# Antibody Fv variants against a KaiB domain-containing protein

The target was a KaiB domain-containing protein, modelled with this sequence: MWELRLYVAGPTPKCLRAFSNLKKICESHLACGYRIEIVDLLENPQLARADQIIAIPTLVRKLPAPMRKIIGDLSNTERVLVGLDVRPVE

Starting Fv, numbered sequentially along each chain: VH: QVQLVQSGAEVKKPGASVKVSCKASGYTFTNHYLNWMRQAPGQGLEWMGWIYAKNGDTTYADKFQGRVTFTLDTSISTAYMELSRLRSDDTAVYYCARSGLFVTLVSHYWGQGTLVTVSS VL: DVVMTQSPLSLPVTLGQPASISCRSSQSVLYKDDFDALHWYLQKPGQSPQLLIYLDVVQASGVPDRFSGSGSGTDFTLKISRVEAEDVGVYYCMQSLQDPLTFGQGTKLEIK

Computed backbone of the complex, before any changes:
């Protein structure tokens, strides 16, 4: 089971693209199942410092351990899969 | 913590009007949309419209156009829904609900509901 | 109007077993090629509705991980991996792509 959190700051084009790309990647490559939470730093600005988020959007893999972070709009699927430590689909 | 506290239950006769209040706390009132929904006894949810607290813009579902008015008092972080020319099939629980910021029309927080009973 | 059709309308489930609720829209609720404007709410007995899942797959804050959404376009599913007593209530799907915002007719989940 994959537990994923996407940090955003409102519905900017980059943040919306990040969510769209994340959903596509999860559907096509995380067959065992996944969960997505969205954290909006405009609603909860204190979480930027608490969770050490230095750029937006940022994807955080909470599970499986260890935690991994990927910055950007997630437009390069292969880079995201490497960053999540996911075996490439063949 | 976000809270939406609605005014108490009301009993009205056909032809009257009702005004339900929704007092918000725990967030910046002017940043969000508020949706209004209703639920007739034993029935599903029905969307009535929204108001944007920043500027007062409204959208009403066609079914209620001409009978419903949404207003705000931003000084007390309160929204109002007024429904006029009541009829017995307006008997329902009325809800206000606040949107999120990332997806503006999705209601993340709901008031406790206000029962409006319309009977002769 | 976009008509949202749920099935089943009544869902008796044994505690600890999985449950699945279907929602179909009369037209696509996909916003561009980006995301589905499809959301799920639970109304527990005597309570206001609460958001469970939004944008088809995103869990709302505080929602247990046993709830998940899937689907796209016009066909969507809410799954509960292991039903608990607190899951009793009426489940609604809702679309927010087009005005008026519309709900499914509801699925009543109860423990048998």
């Amino acid at each position: 089971m994959w537990e994923l959190r996407l940090y955003v700051a409102g519905p900017t084009p980059k943040c919306l693209r990040a969510f769209s790309n994340l959903k596509k990647i999860c559907e096509s490559h995380l067959a065992c199942g996944y969960r997505i939470e969205i954290v909006d730093l405009l609603e909860n600005p204190q979480l930027a410092r608490a969770d050490q988020i230095i750029a937006i959007p940022t994807l955080v893999r909470k599970l499986p351990a260890p935690m991994r972070k990927i910055i950007g709009d997630l437009s390069n699927t292969e880079r995201v899969l490497v960053g999540l430590d996911v075996r490439p689909v063949e | 913590q976000v809270q939406l506290v609605q005014s108490g239950a009301e009993v009205k006769k056909p032809g009257a009007s009702v005004k339900v209040s929704c007092k918000a706390s725990g967030y910046t009132f002017t940043n969000h949309y508020l949706n209004w929904m209703r639920q007739a006894p034993g029935q599903g949810l029905e969307w009535m419209g929204w108001i944007y607290a920043k500027n007062g813009d409204t959208t009403y579902a066609d079914k209620f156009q001409g009978r419903v008015t949404f207003t705000l008092d931003t000084s007390i972080s309160t929204a109002y829904m007024e429904l006029s020319r009541l009829r017995s099939d307006d008997t329902a629980v009325y809800y206000c609900a606040r949107s999120g910021l990332f997806v503006t029309l999705v209601s993340h927080y709901w008031g406790q509901g206000t029962l409006v009973t319309v009977s002769s | 109007d976009v008509v949202m059709t749920q099935s089943p309308l009544s869902l008796p489930v044994t505690l600890g077993q999985p449950a699945s609720i279907s929602c179909r829209s009369s037209q696509s609720v996909l916003y561009k090629d980006d995301f589905d404007a499809l959301h799920w709410y639970l109304q527990k007995p005597g309570q206001s509705p609460q958001l469970l899942i939004y944008l088809d797959v995103v869990q709302a804050s505080g929602v247990p991980d046993r709830f998940s959404g899937s689907g796209s376009g016009t066909d969507f599913t809410l799954k509960i991996s292991r039903v608990e007593a607190e899951d009793v209530g009426v489940y609604y799907c809702m679309q927010s792509l087009q005005d008026p915002l519309t709900f499914g007719q509801g699925t009543k989940l109860e423990i048998k």

All structures and outcomes were computed rather than measured, so every statement about binding is a prediction drawn from a modelled interface.

## CDR-H3 and the surface around target Phe19

The first step, heavy Leu101→Val in CDR-H3, left predicted affinity about where it had been. Leucine had rested against target Leu42 and Glu43, and the shorter valine kept both contacts while also touching target Asp40. Either aliphatic side chain appeared adequate for this target loop. The starting Fv remained the template, the best design so far and the basis for the next mutation.

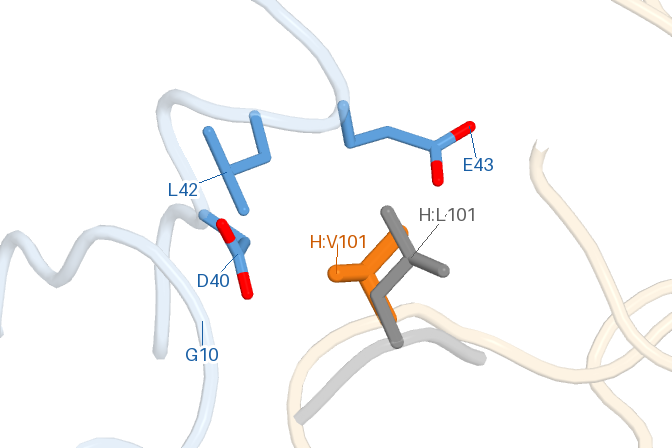
Heavy Leu101→Val, with the old side chain in gray, the new one in orange, and target Gly10, Asp40, Leu42 and Glu43 in blue. Only one of the repeated predictions is pictured each time, with dashes for its possible hydrogen bonds; the description keeps to bonds found in a majority of the models.

With heavy Phe102→Arg, next along the loop, the modelled interaction became far weaker. The phenyl ring had lain among target Val8, Gly10, Pro11, Cys15, Leu16, Phe19 and Ile38. The arginine variant could not be placed reliably, so its contacts were unknown, but a charged group was probably a poor fit for such a nonpolar pocket. The template kept phenylalanine.

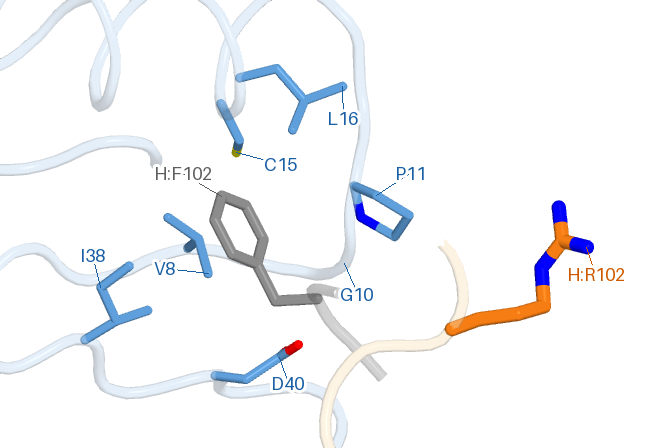
Heavy Phe102→Arg, laid onto the template's pose, among target Val8, Gly10, Pro11, Cys15, Leu16, Ile38 and Asp40.

Light Phe35→Val, in CDR-L1, came out level with the template in the prediction and was not adopted. Phenylalanine had covered target Leu16 and Phe19, whereas valine reached only Phe19. Elsewhere, heavy Phe102 lost its contact with target Phe19, and light Gly71 gained a backbone hydrogen bond to target Lys23. These changes may have offset one another.

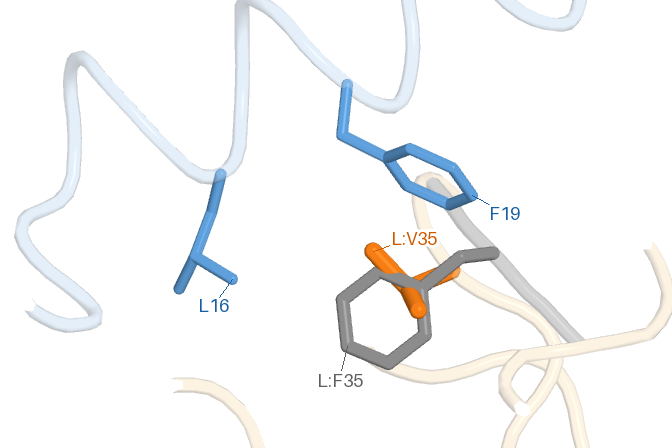
Light Phe35→Val beside target Leu16 and Phe19.

## The target strand at Arg35 and the loop at Glu43

Light Gln59→His, in CDR-L2, raised predicted affinity and entered the template. Both residues lay against target Arg35 and formed a main-chain hydrogen bond with the backbone of target Ile36. The difference appeared nearby, where light Val63 in the framework gained a backbone hydrogen bond to Arg35. The flat imidazole ring may have helped to position the arginine for that bond.

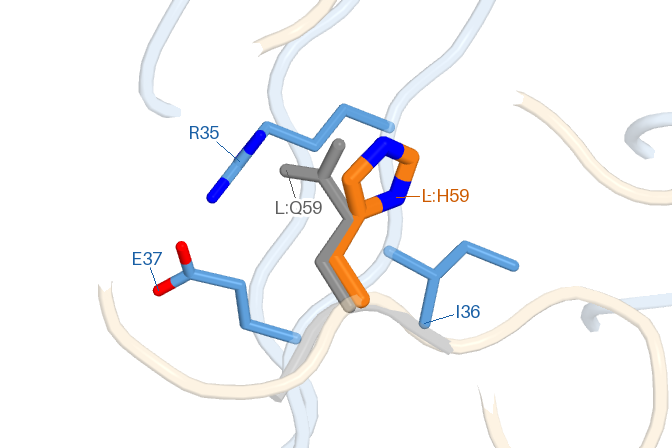
Light Gln59→His alongside target Arg35, Ile36 and Glu37.

Heavy His32→Phe, in CDR-H1, was expected neither to help nor to hurt. Histidine had only grazed target Glu43, and phenylalanine made fuller contact with it. A nonpolar ring presumably had little to gain against a charged loop residue, and histidine stayed in the template.

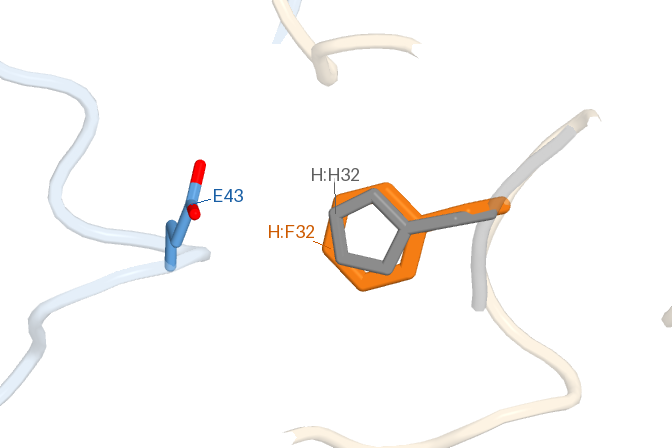
Heavy His32→Phe near target Glu43.

## CDR-L1 and the margins of the interface

The modelled interaction grew stronger with light Asp34→Leu in CDR-L1, and this mutation was carried forward. Aspartate had sat against target Ser20 and made a backbone hydrogen bond to it. Leucine preserved the bond but leaned on target Leu16 and Arg17 instead. The gain plausibly came from covering nonpolar surface on this helix, including the aliphatic stem of the arginine.

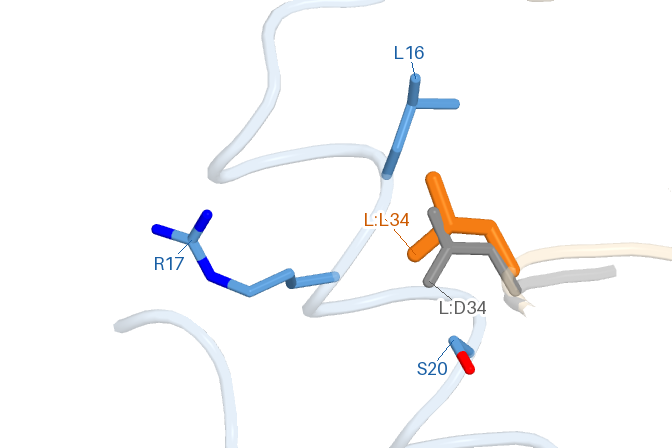
Light Asp34→Leu with target Leu16, Arg17 and Ser20.

Heavy Thr104→Pro, in CDR-H3, came out ahead in the prediction and joined the template. Neither residue made lasting contact with the target, so contacts did not explain the result. Proline restricts the backbone, and one possibility was that it steadied the loop carrying heavy Phe102.

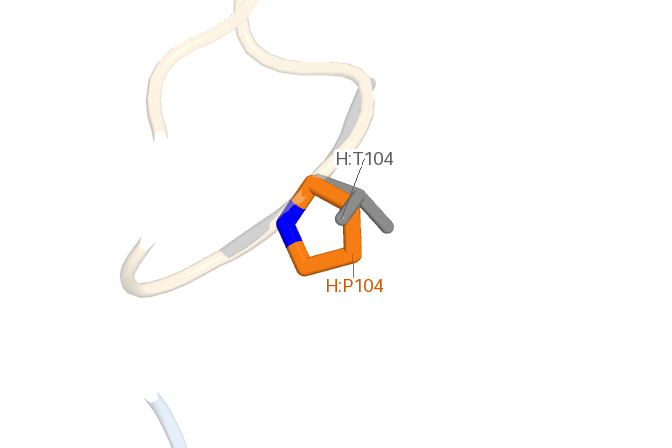
Heavy Thr104→Pro, with no target residue close enough to be drawn.

Light Ala60→Glu, in CDR-L2, made no appreciable difference to predicted affinity. Both side chains merely brushed target Arg35. Although glutamate can pair with arginine, no salt bridge formed here, which suggested that a nearby opposite charge was not enough without suitable geometry. Alanine was retained.

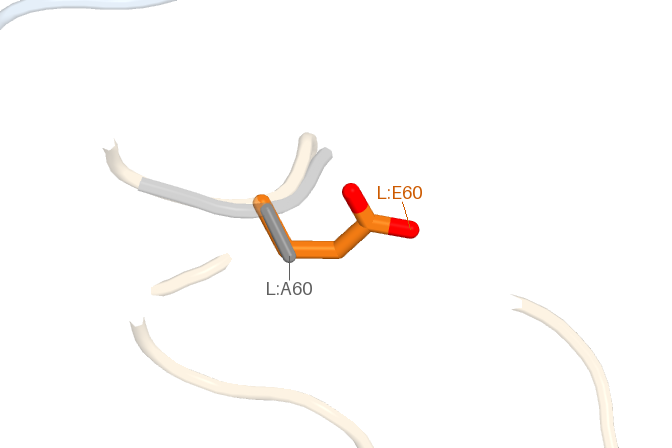
Light Ala60→Glu, with no target residue within drawing range.

Predicted affinity was lower after light Leu34→Ala in CDR-L1, so the template kept leucine. Alanine held the backbone hydrogen bond to target Ser20 but no longer reached target Leu16 or Arg17, and light Asp33 lost its own backbone bond to Ser20. Since both aspartate and alanine trailed leucine, its advantage seemed to depend on nonpolar bulk, beyond simply removing a charge.

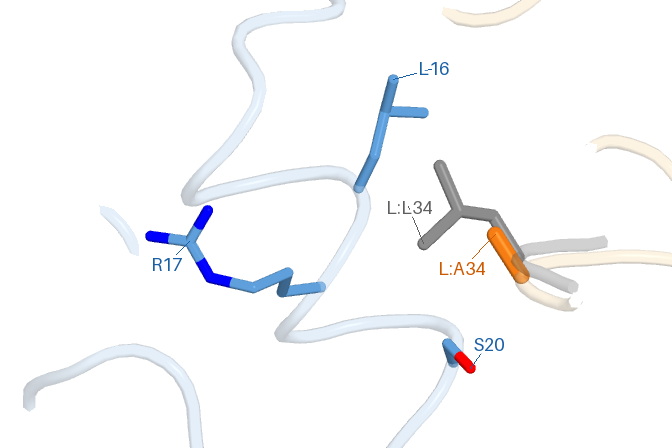
Light Leu34→Ala facing target Leu16, Arg17 and Ser20.

The next step, light Phe35→Tyr in CDR-L1, was expected to help and gave a new template. Tyrosine contacted target Leu16 and Phe19 just as phenylalanine had, and no new hydrogen bond to the target accounted for the gain. The hydroxyl may have suited a partly exposed site. Ring size alone was an unlikely explanation, because valine had earlier matched phenylalanine.

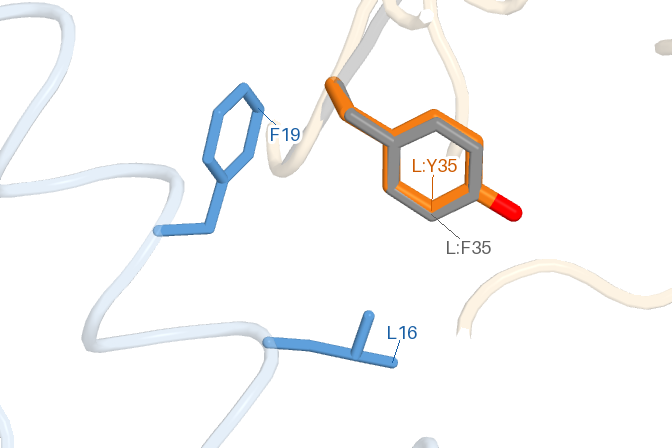
Light Phe35→Tyr next to target Leu16 and Phe19.

## CDR-L2 and its adjoining framework

Light Tyr54→Leu, in the framework just before CDR-L2, left the modelled interaction essentially unchanged and was set aside. Tyrosine had made only glancing contact with target Ile38, and leucine had no consistent partner on the target. That marginal contact apparently contributed little.

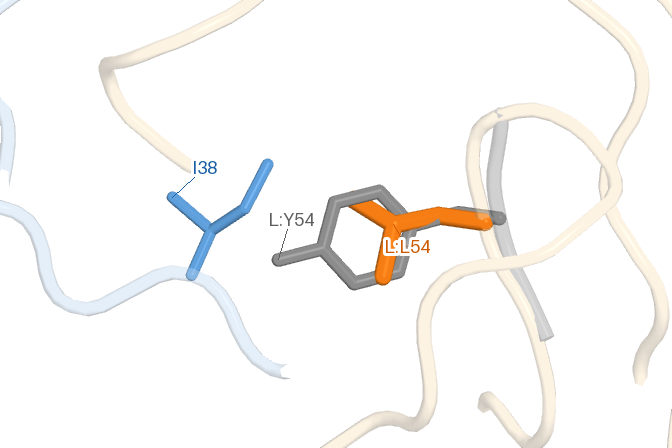
Light Tyr54→Leu near target Ile38.

Light Leu55→Asp, in CDR-L2, fell far behind in the prediction. Leucine had pressed against target Phe19, while the aspartate variant yielded no dependable arrangement of the complex. A carboxylate beside that aromatic ring would probably have lost water without finding a polar partner, and it would also have adjoined the negative charge of light Asp56. Leucine stayed.

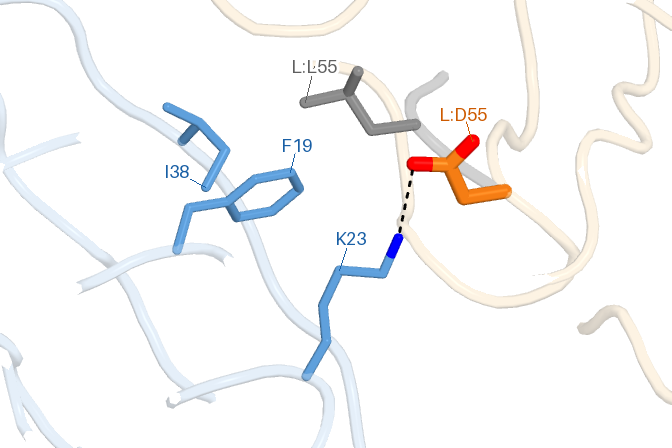
Light Leu55→Asp, superimposed on the template's pose, with target Phe19, Lys23 and Ile38.

Light His59→Leu, further along CDR-L2, was expected to hurt and was not kept. Leucine preserved both the contact with target Arg35 and the main-chain bond with target Ile36. However, light Val63 lost its backbone hydrogen bond to Arg35, and light Asp65 exchanged a salt bridge with that arginine for a backbone hydrogen bond and simple contact. Of the three residues tried at light position 59, only histidine came with the Val63 bond, consistent with a role in organizing the surroundings of Arg35.

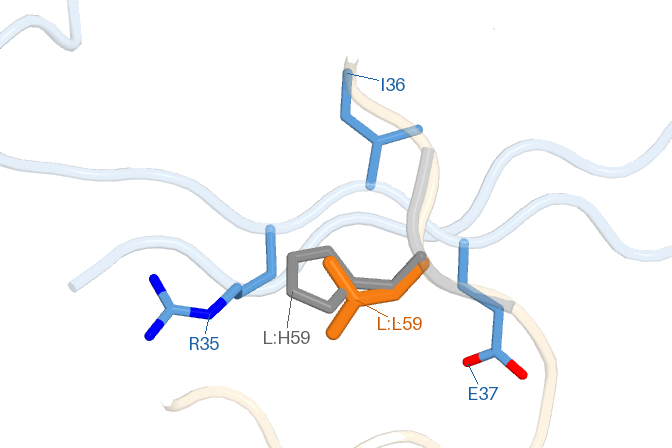
Light His59→Leu alongside target Arg35, Ile36 and Glu37.

## The target segment from Ile36 to Glu43

Heavy Arg98→Asn, at the base of CDR-H3, gave about the same predicted affinity as the template, which was left as it was. Arginine had formed a salt bridge with target Glu43, whereas asparagine made no persistent contact. The bridge seemed to add little, as often happens when water competes for both charges.

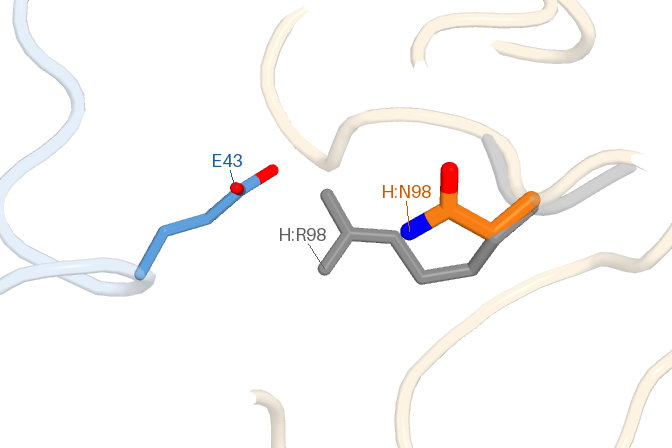
Heavy Arg98→Asn opposite target Glu43.

Light Val58→Phe, in CDR-L2, made the modelled interaction much weaker. Valine had fitted between Phe19 on the target helix and Ile36, Glu37 and Ile38 on the target strand. No trustworthy placement emerged for the variant, but the likely cause was a ring too large for this space, despite its nonpolar character. The template retained valine.

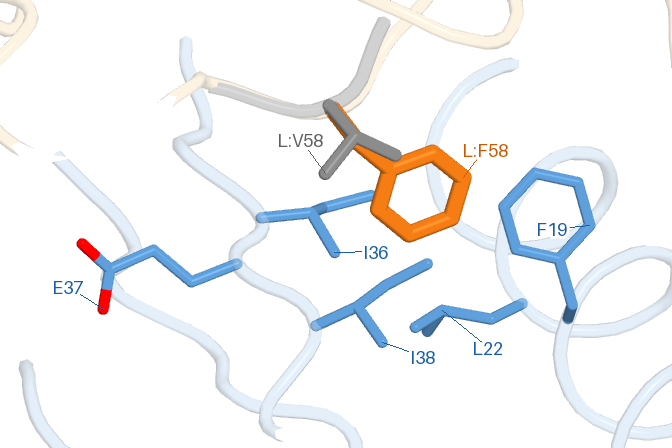
Light Val58→Phe, laid onto the template's pose, among target Phe19, Leu22, Ile36, Glu37 and Ile38.

With heavy His32→Tyr in CDR-H1, the prediction was roughly a tie, and histidine remained. Tyrosine settled against target Glu43, which histidine had scarcely reached. As with phenylalanine at this position, closer contact with the glutamate brought no evident benefit.

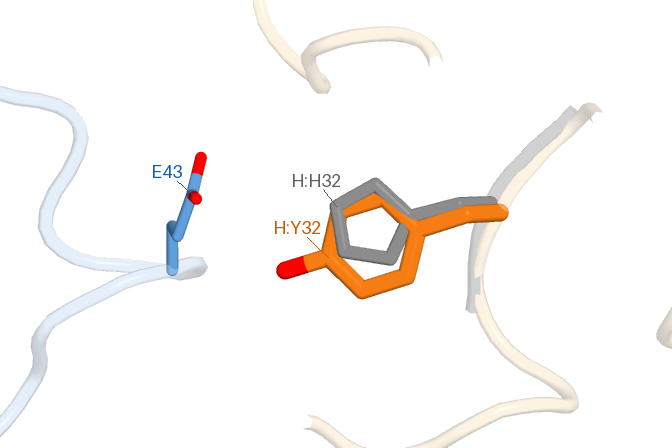
Heavy His32→Tyr beside target Glu43.

## The whole interface

The best design overall combined light Gln59→His, light Asp34→Leu, heavy Thr104→Pro and light Phe35→Tyr. It came out far ahead of the starting Fv in the prediction, and its interface was modelled with confidence.

Its sequence was: VH: QVQLVQSGAEVKKPGASVKVSCKASGYTFTNHYLNWMRQAPGQGLEWMGWIYAKNGDTTYADKFQGRVTFTLDTSISTAYMELSRLRSDDTAVYYCARSGLFVPLVSHYWGQGTLVTVSS VL: DVVMTQSPLSLPVTLGQPASISCRSSQSVLYKDLYDALHWYLQKPGQSPQLLIYLDVVHASGVPDRFSGSGSGTDFTLKISRVEAEDVGVYYCMQSLQDPLTFGQGTKLEIK

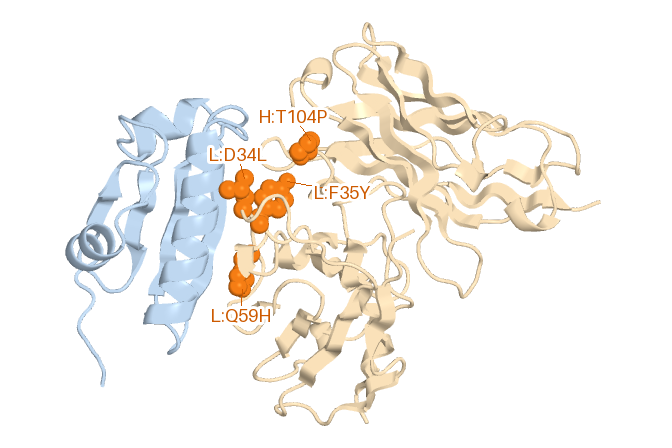
The whole final complex, with the target in pale blue, the Fv in pale orange, and side chains that differ from the start as orange spheres.

The predictions favored a closely fitted nonpolar core on the target surface around Leu16, Phe19 and Ile38. That core comprised an aromatic ring at heavy 102, leucine at light 55 and a compact valine at light 58. Along the target helix, they preferred leucine at light 34 and tyrosine at light 35. Along the strand, they favored histidine at light 59, with its backbone bonded to target Ile36 and with light Val63 and Asp65 holding target Arg35. Proline was preferred at heavy 104 despite having no steady partner. Light Asp36 and Asp56 formed salt bridges with target Lys23, although no step tested their importance.

The changes most strongly disfavored were arginine at heavy 102, aspartate at light 55 and phenylalanine at light 58, which argued against putting charge or excess bulk into the core. Trimming light 34 to alanine or placing leucine at light 59 was also expected to hurt. The mutations tried at heavy 32, 98 and 101, around target Glu43, and at light 54 and 60 made little predicted difference, so those positions appeared to leave more freedom of choice.